# Designing a minibinder against 7979_t:CDS:1

The target is 7979_t:CDS:1 from *Cetraspora pellucida*.

Target sequence: MTLNSQVISLRPFIQETLRRSRISWYTLQMALFYLLRIKHKIATLEVEITDNKSDPAACGRRMFLASLIIASKYLQERNYANSAWSKICGLSVTDINEIERRFLILIDYNLFIKDNIFNNWTNVLKSHICPFSGLE

Starting binder sequence: MDWEDLVDAVSARLDAFFELLSRRKPSPSSEEDAKIRVALALLFFLFGGDDEEFAREFYRPRR

Computed backbone of the complex, before any changes:
């Protein structure tokens, strides 16, 4: 089963990616906020992405993977090498480098999130998904 | 776009989605399941998929 695949359902793709990467709840919330920022930027650059279906920015799964990689590297002192991410994601190292670079350009290297904004984000996520208060 | 407005739009979209699924919405069974649900909802919201497609993916049998 390939994790970078239109051939598997989205739920198993996410499940296997999170299992293999061992992403914490905090890191996942940050990665998802980065996807929110990217959506804003993609709307601004619509012509560029709409015209290029091979652009990884047009692929939600690849941008999800890139968001996990970038959030992990930003938050963690010790990070998987891209060869390890290649194995986790089922993509070549070249593909990992490409989606990571594309993601950073799209987010304009703006990885910092003000505390009040991030707290609002986490409250929104908690309020909609979980009877499990205290997920950490 | 203002970040507060974007976060509010995401919240409203999640409300609409879960209201659609109310007849079949299981509670998350674990922290892992909660993570999967959040990621799935946002990927459908941000990168395509309609409410019916999302609902079908959400209820697919586990392997």
């Amino acid at each position: 089963m390939t994790l970078n695949s239109q051939v598997i359902s989205l739920r198993p793709f996410i499940q296997e990616t999170l299992r293999r990467s061992r992403i914490s709840w905090y890191t996942l919330q940050m990665a998802l906020f980065y996807l929110l920022r990217i959506k804003h930027k993609i709307a601004t650059l619509e012509v560029e992405i709409t015209d290029n279906k091979s652009d990884p920015a047009a692929c939600g799964r690849r941008m999800f993977l890139a968001s996990l990689i970038i959030a992990s590297k930003y938050l963690q002192e010790r990070n998987y090498a891209n060869s390890a991410w290649s194995k986790i994601c089922g993509l070549s190292v070249t593909d990992i480098n490409e989606i990571e670079r594309r993601f950073l350009i799209l987010i304009d290297y703006n990885l910092f999130i003000k505390d009040n904004i991030f707290n609002n984000w986490t409250n929104v996520l908690k309020s909609h998904i979980c009877p499990f208060s205290g997920l950490e | 776009m203002d970040w507060e407005d974007l976060v509010d739009a995401v919240s409203a979209r999640l409300d609409a989605f879960f209201e659609l699924l109310s007849r079949r919405k299981p509670s998350p069974s674990s922290e892992e399941d909660a993570k999967i649900r959040v990621a799935l909802a946002l990927l459908f919201f941000l990168f395509g998929g309609d409410d019916e497609e999302f609902a079908r993916e959400f209820y697919r049998p586990r392997r």

All structures here are computer models, and every effect on binding is predicted from them rather than measured.

## The binder's first and second helices

Q: Round 1 makes the binder substitutions A34L and L40D. In the second helix, Ala34 grazes target Ile129, while Leu40 rests on target Leu10 and Ile14. What happens?

A: Predicted binding is reduced, so the starting design remains the incumbent, the best design so far. The variant cannot be placed reliably on the target. A charged aspartate beside hydrophobic residues is a plausible cause, though Leu34 may contribute.

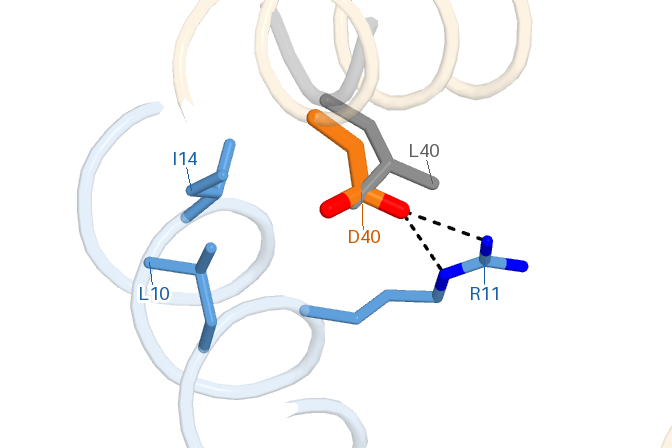
L40D with target Leu10, Arg11 and Ile14, showing the old side chain in gray, the new one in orange and target residues in blue. Here and below, any dashes link polar atoms that lie close in one sampled model; a bond that most other predictions lack is treated as absent in the text.

Q: Round 2 tries F18L in the first helix, where Phe18 lies against target His128. How does leucine compare?

A: The calculation disfavors it, and the incumbent stays. No dependable bound model emerges, so the idea that the flat ring suits histidine better is only an inference.

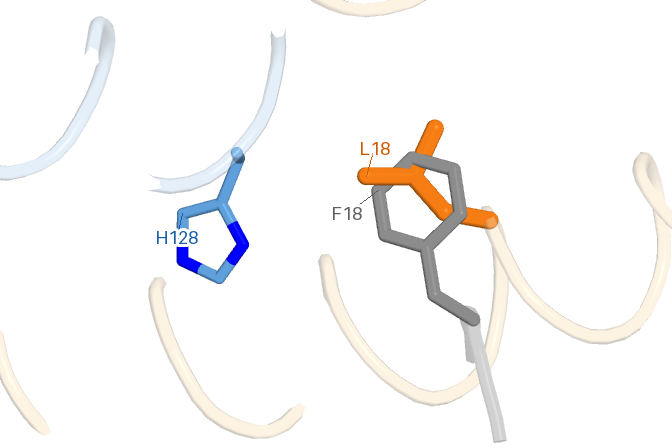
F18L beside target His128.

Q: Round 3 pairs L14F with L46V. Leu14, in the first helix, touches target His128, and Leu46, in the second, meets target Leu35, Leu36 and Lys39. What comes of enlarging one and shrinking the other?

A: Predicted binding is improved, and both are kept. Phe14 reaches target Leu125 as well as His128. Val46 gives up target Leu36, which binder Phe45 now touches. The larger ring at position 14 may fill space better, but the two effects are not separated.

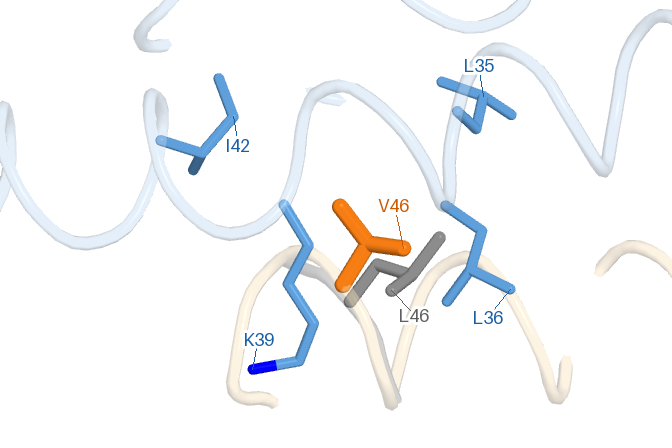
L46V with target Leu35, Leu36, Lys39 and Ile42.

Q: Round 4 brings W3D and F47Y. Trp3, early in the first helix, covers target Phe33, Arg37 and Ile117. Phe47, in the second, contacts target Ile42, Gly60 and Met63. How does the pair fare?

A: It is favored by the calculation and joins the incumbent. Asp3 still touches target Phe33 and Ile117 and forms a salt bridge with Arg37. Tyr47 keeps the old ring's contacts, adds target Cys59 and hydrogen-bonds to the backbone of target Ala57. Either new polar interaction could account for the gain.

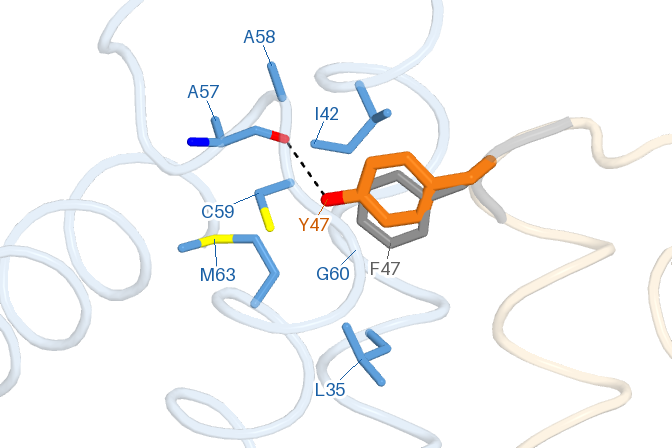
F47Y with target residues including Ile42, Ala57, Cys59, Gly60 and Met63.

## The second helix and the tail

Q: Round 5 combines I36Y and P61D. Ile36 sits against target Arg11, Ile14 and Gln15, while Pro61, in the tail, has no lasting target contact. What is the effect?

A: Predicted binding is essentially unchanged, and neither is kept. Tyr36 touches the same residues as isoleucine, and Asp61 only brushes target Ser9 and Arg11. The added bulk apparently finds nothing new to hold.

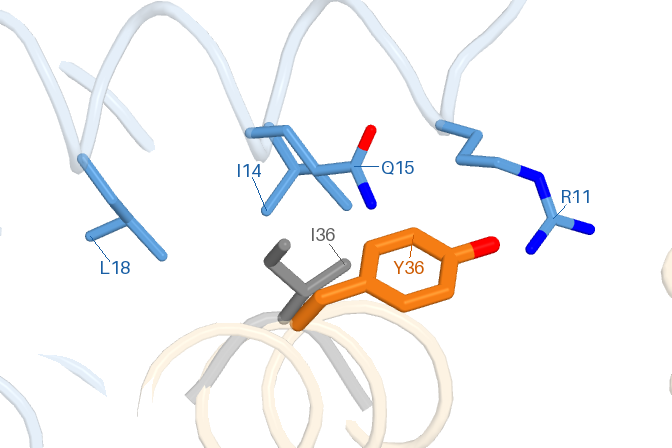
I36Y with target Arg11, Ile14, Gln15 and Leu18.

Q: Round 6 makes V38I and R63P. Val38 contacts target Trp25, Leu32, Leu125 and Ile129, and Arg63, at the binder's end, has no settled partner on the target. What follows?

A: The pair is predicted to be harmless but no help, so the incumbent stands. Ile38 retains only target Leu125 and Ile129, a loss that the outcome does not reflect.

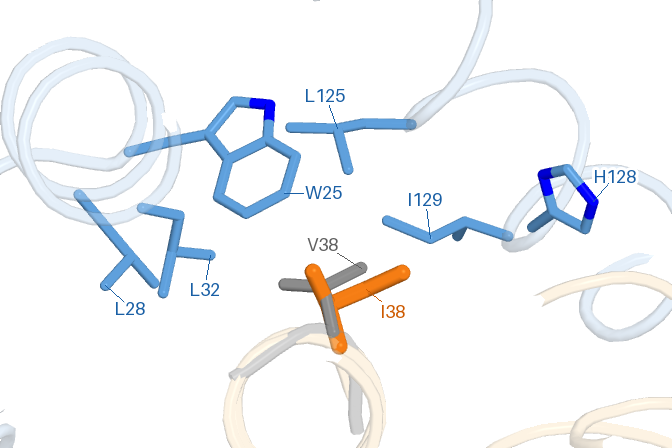
V38I with target residues including Trp25, Leu32, Leu125 and Ile129.

Q: Round 7 takes P61D alone, replacing the tail proline that makes no persistent contact. What does it do by itself?

A: It leaves predicted binding about where it was and is dropped. Asp61 merely skims target Pro12, suggesting that this position contributes little.

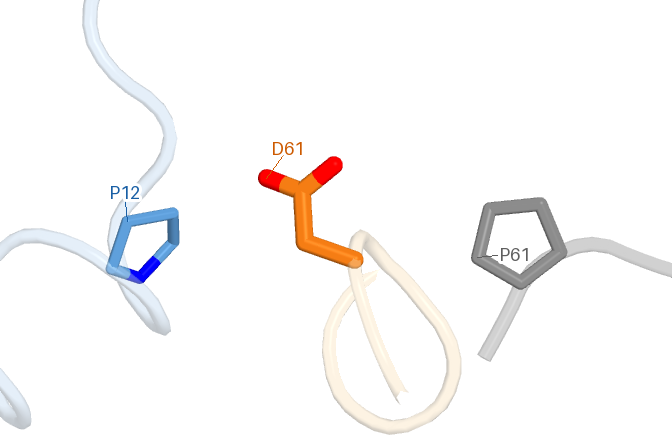
P61D near target Pro12, with the old binder laid onto the new pose.

## The hydrophobic middle of the interface

Q: Round 8 introduces V7I and K35V. Val7 touches target Asn120, Trp121 and Val124. Lys35 lies along target Trp25 and Leu28 and hydrogen-bonds to the backbone of target Ile23. How does the design respond?

A: Together they are predicted to improve binding, and both carry forward. Ile7 touches target Phe33, Asn120 and Trp121, while Val35 meets target Trp25 and Ile129. Better hydrophobic packing may outweigh the lost hydrogen bond, though neither substitution can be credited alone.

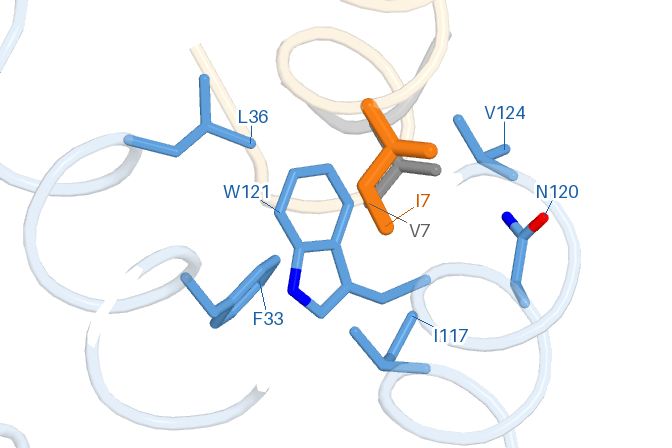
V7I with target residues including Phe33, Asn120, Trp121 and Val124.

Q: Round 9 tests L42V. Leu42, in the second helix, nestles among target Leu32, Leu35 and Leu36. What does a shorter side chain do?

A: Predicted binding holds about level, and the incumbent keeps leucine. Val42 contacts target Leu32, Leu35 and Trp121, so this patch seems to accept more than one hydrophobic shape.

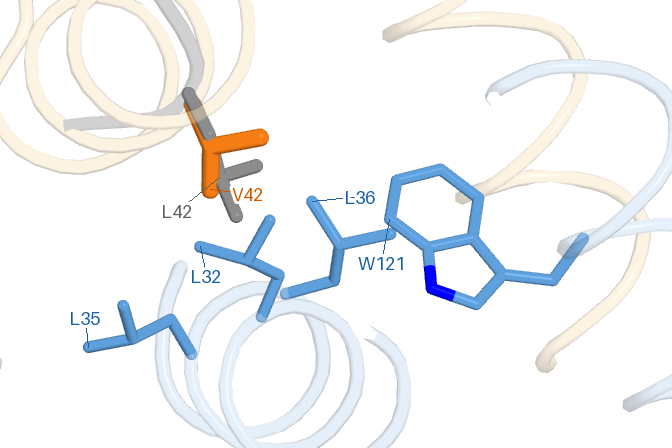
L42V among target Leu32, Leu35, Leu36 and Trp121.

Q: Round 10 couples V35I with L42R. Val35 touches target Trp25 and Ile129, and Leu42 faces the same target leucines as before. What is the result?

A: Predicted binding is greatly reduced, and both are discarded. The calculation finds no trustworthy bound arrangement. Burying arginine's charge among leucines is the likelier culprit, since valine is tolerated there, but V35I is not tested separately.

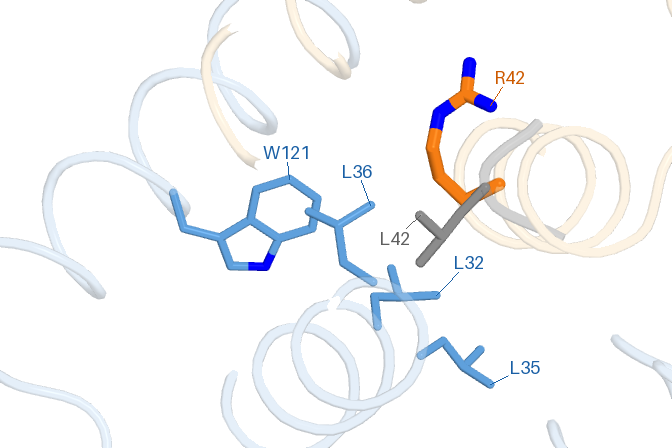
L42R among target Leu32, Leu35, Leu36 and Trp121.

Q: Round 11 makes D15E and V46L. Asp15 hydrogen-bonds to target His128, and Val46 now touches target Lys39 and Ile42. What if both grow longer?

A: The calculation shows no clear preference, so the incumbent remains. Glu15 hardly reaches target His128, and Leu46 contacts target Leu35. This hints that the hydrogen bond is dispensable and that position 46 accepts either side chain.

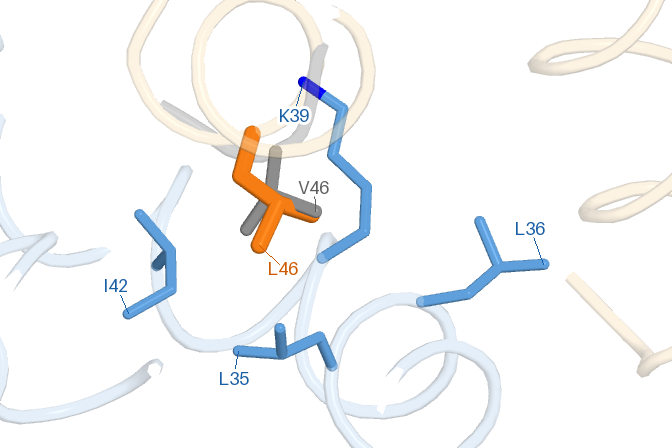
V46L with target Leu35, Leu36, Lys39 and Ile42.

## The flanks and neighboring hydrophobic patches

Q: Round 12 tries R37I. The binder's Arg37, in the second helix, sits near the target's Arg11. How does isoleucine do here?

A: The substitution is predicted to be helpful and enters the incumbent. Ile37 has no consistent target contact, so the benefit probably comes from removing repulsion between positive charges. Elsewhere, binder Phe14 gains contact with target Trp121 and Leu125.

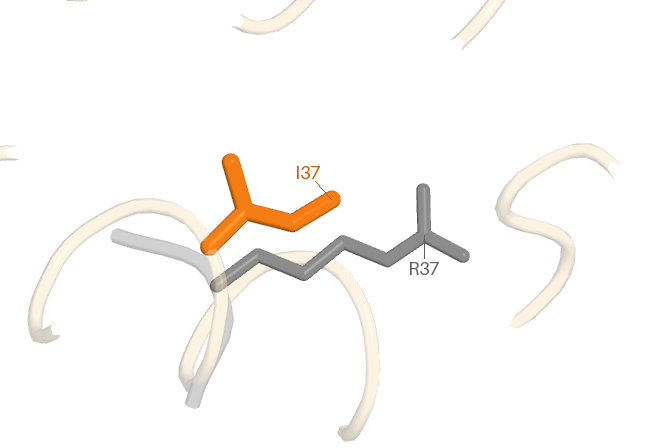
R37I, with no target residue close enough to be drawn.

Q: Round 13 joins E32L and F45I. Glu32 lightly touches target Gln15. Phe45 lies against target Leu36 and Lys39, and its backbone hydrogen-bonds to that lysine. What changes?

A: The pair is predicted to impair binding and is set aside. Leu32 finds no stable partner, while Ile45 still touches target Lys39 but loses Leu36 and the hydrogen bond. The ring may span this surface better, although E32L could share the blame.

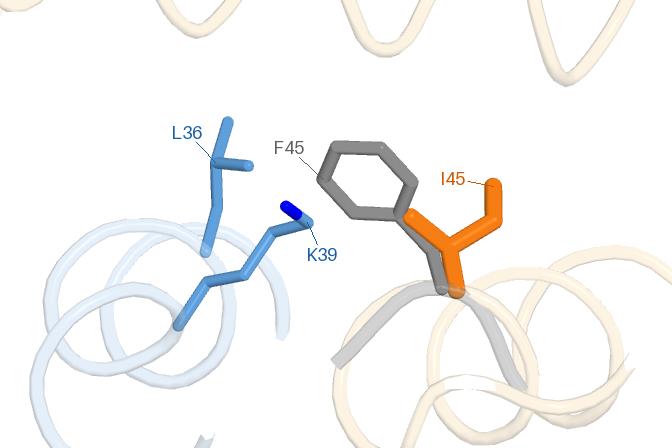
F45I beside target Leu36 and Lys39.

Q: Round 14 applies F18L to the present incumbent, whose Phe18 touches target His128 and Phe132. How does leucine fare in this setting?

A: It is again predicted to be harmful, and Phe18 stays. Leu18 touches the same residues, so the contacts alone do not explain it. Both trials of leucine fit a preference for a ring against these aromatic partners.

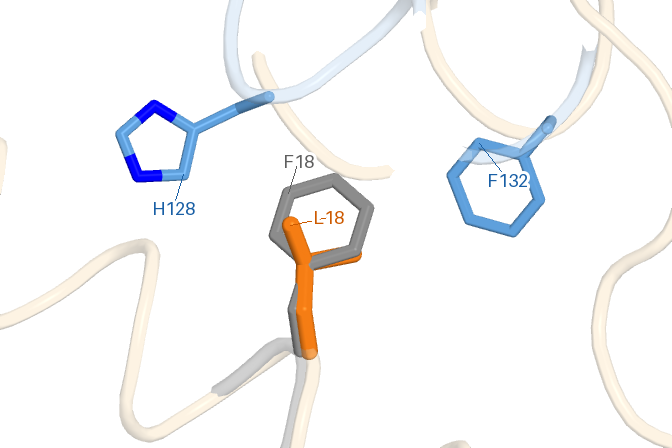
F18L beside target His128 and Phe132.

Q: Round 15 makes I7L and E57R. Ile7 contacts target Phe33, Asn120 and Trp121, while Glu57, in the third helix, hydrogen-bonds to the backbone of target Leu10. What does the calculation say?

A: It disfavors the pair, leaving the incumbent in place. Leu7 keeps those contacts and adds target Ile117, but Arg57 loses the hydrogen bond and only grazes target Asn4 and Val7. That loss is a plausible cause, though leucine's shape may also matter.

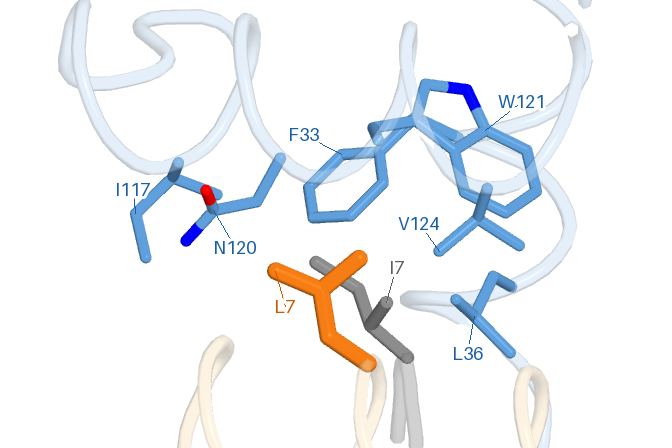
I7L with target residues including Phe33, Ile117, Asn120 and Trp121.

Q: Round 16 combines L6R and F58L. Leu6 touches target Leu36 and Lys39. Phe58, in the third helix, leans on target Arg11 and hydrogen-bonds to it through the binder's backbone. What happens?

A: Predicted binding is reduced, and neither is kept. Arg6 touches target Leu36 and Arg37, while Leu58 keeps the hydrogen bond but loses the packing. Added positive charge beside a target arginine, the missing ring, or both may be responsible.

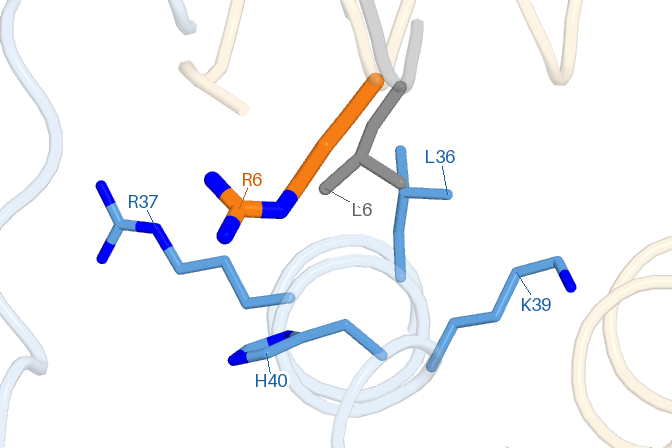
L6R with target Leu36, Arg37, Lys39 and His40.

Q: Round 17 pairs D15S with L43V. Asp15 hydrogen-bonds to target His128, and Leu43 rests on target Leu10, Gly60 and Phe64. What if both shrink?

A: Predicted binding is about the same, and the incumbent is retained. Val43 keeps leucine's partners. Ser15 scarcely touches target His128, but binder Ser11 gains a hydrogen bond to it, which may compensate.

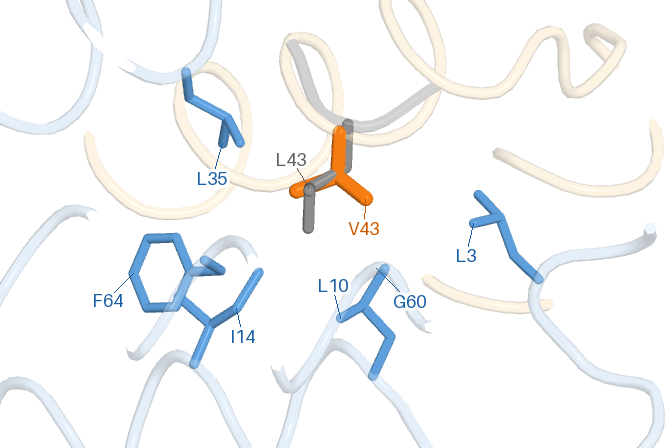
L43V with target residues including Leu10, Gly60 and Phe64.

## The whole interface

The best design comes from round 12 and carries W3D, V7I, L14F, K35V, R37I, L46V and F47Y. Its predicted binding is greatly improved over the start, and its interface is modelled with confidence.

Final binder sequence: MDDEDLIDAVSARFDAFFELLSRRKPSPSSEEDAVIIVALALLFFVYGGDDEEFAREFYRPRR

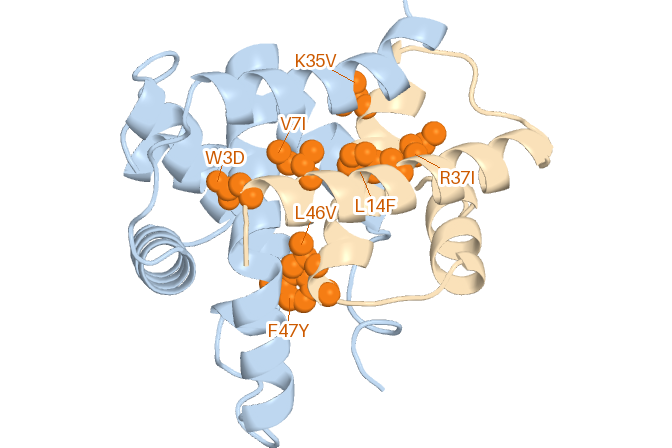
The final complex, with the target in pale blue, the binder in pale orange and side chains that differ from the start as orange spheres.

The predictions favor a hydrophobic second helix, with Leu40, Leu42 and Leu43 covering the target's Leu10, Ile14, Leu32, Leu35, Leu36 and Phe64. Valine is tolerated at binder positions 42 and 43. On the first helix, Ile7 and Phe14 meet target Trp121, and the best-supported preference is for the ring of Phe18 against target His128 and Phe132.

Paired substitutions give less direct support to binder Val35, rings at positions 45 and 58, and well-placed polar groups: Asp3 beside target Arg37, and Tyr47 and Glu57 hydrogen-bonding to the target backbone. The tail appears permissive at positions 61 and 63. The predictions favor keeping charge out of binder positions 40 and 42 and avoiding arginine at 6, 57 and, most clearly, 37, where it faces the target's Arg11.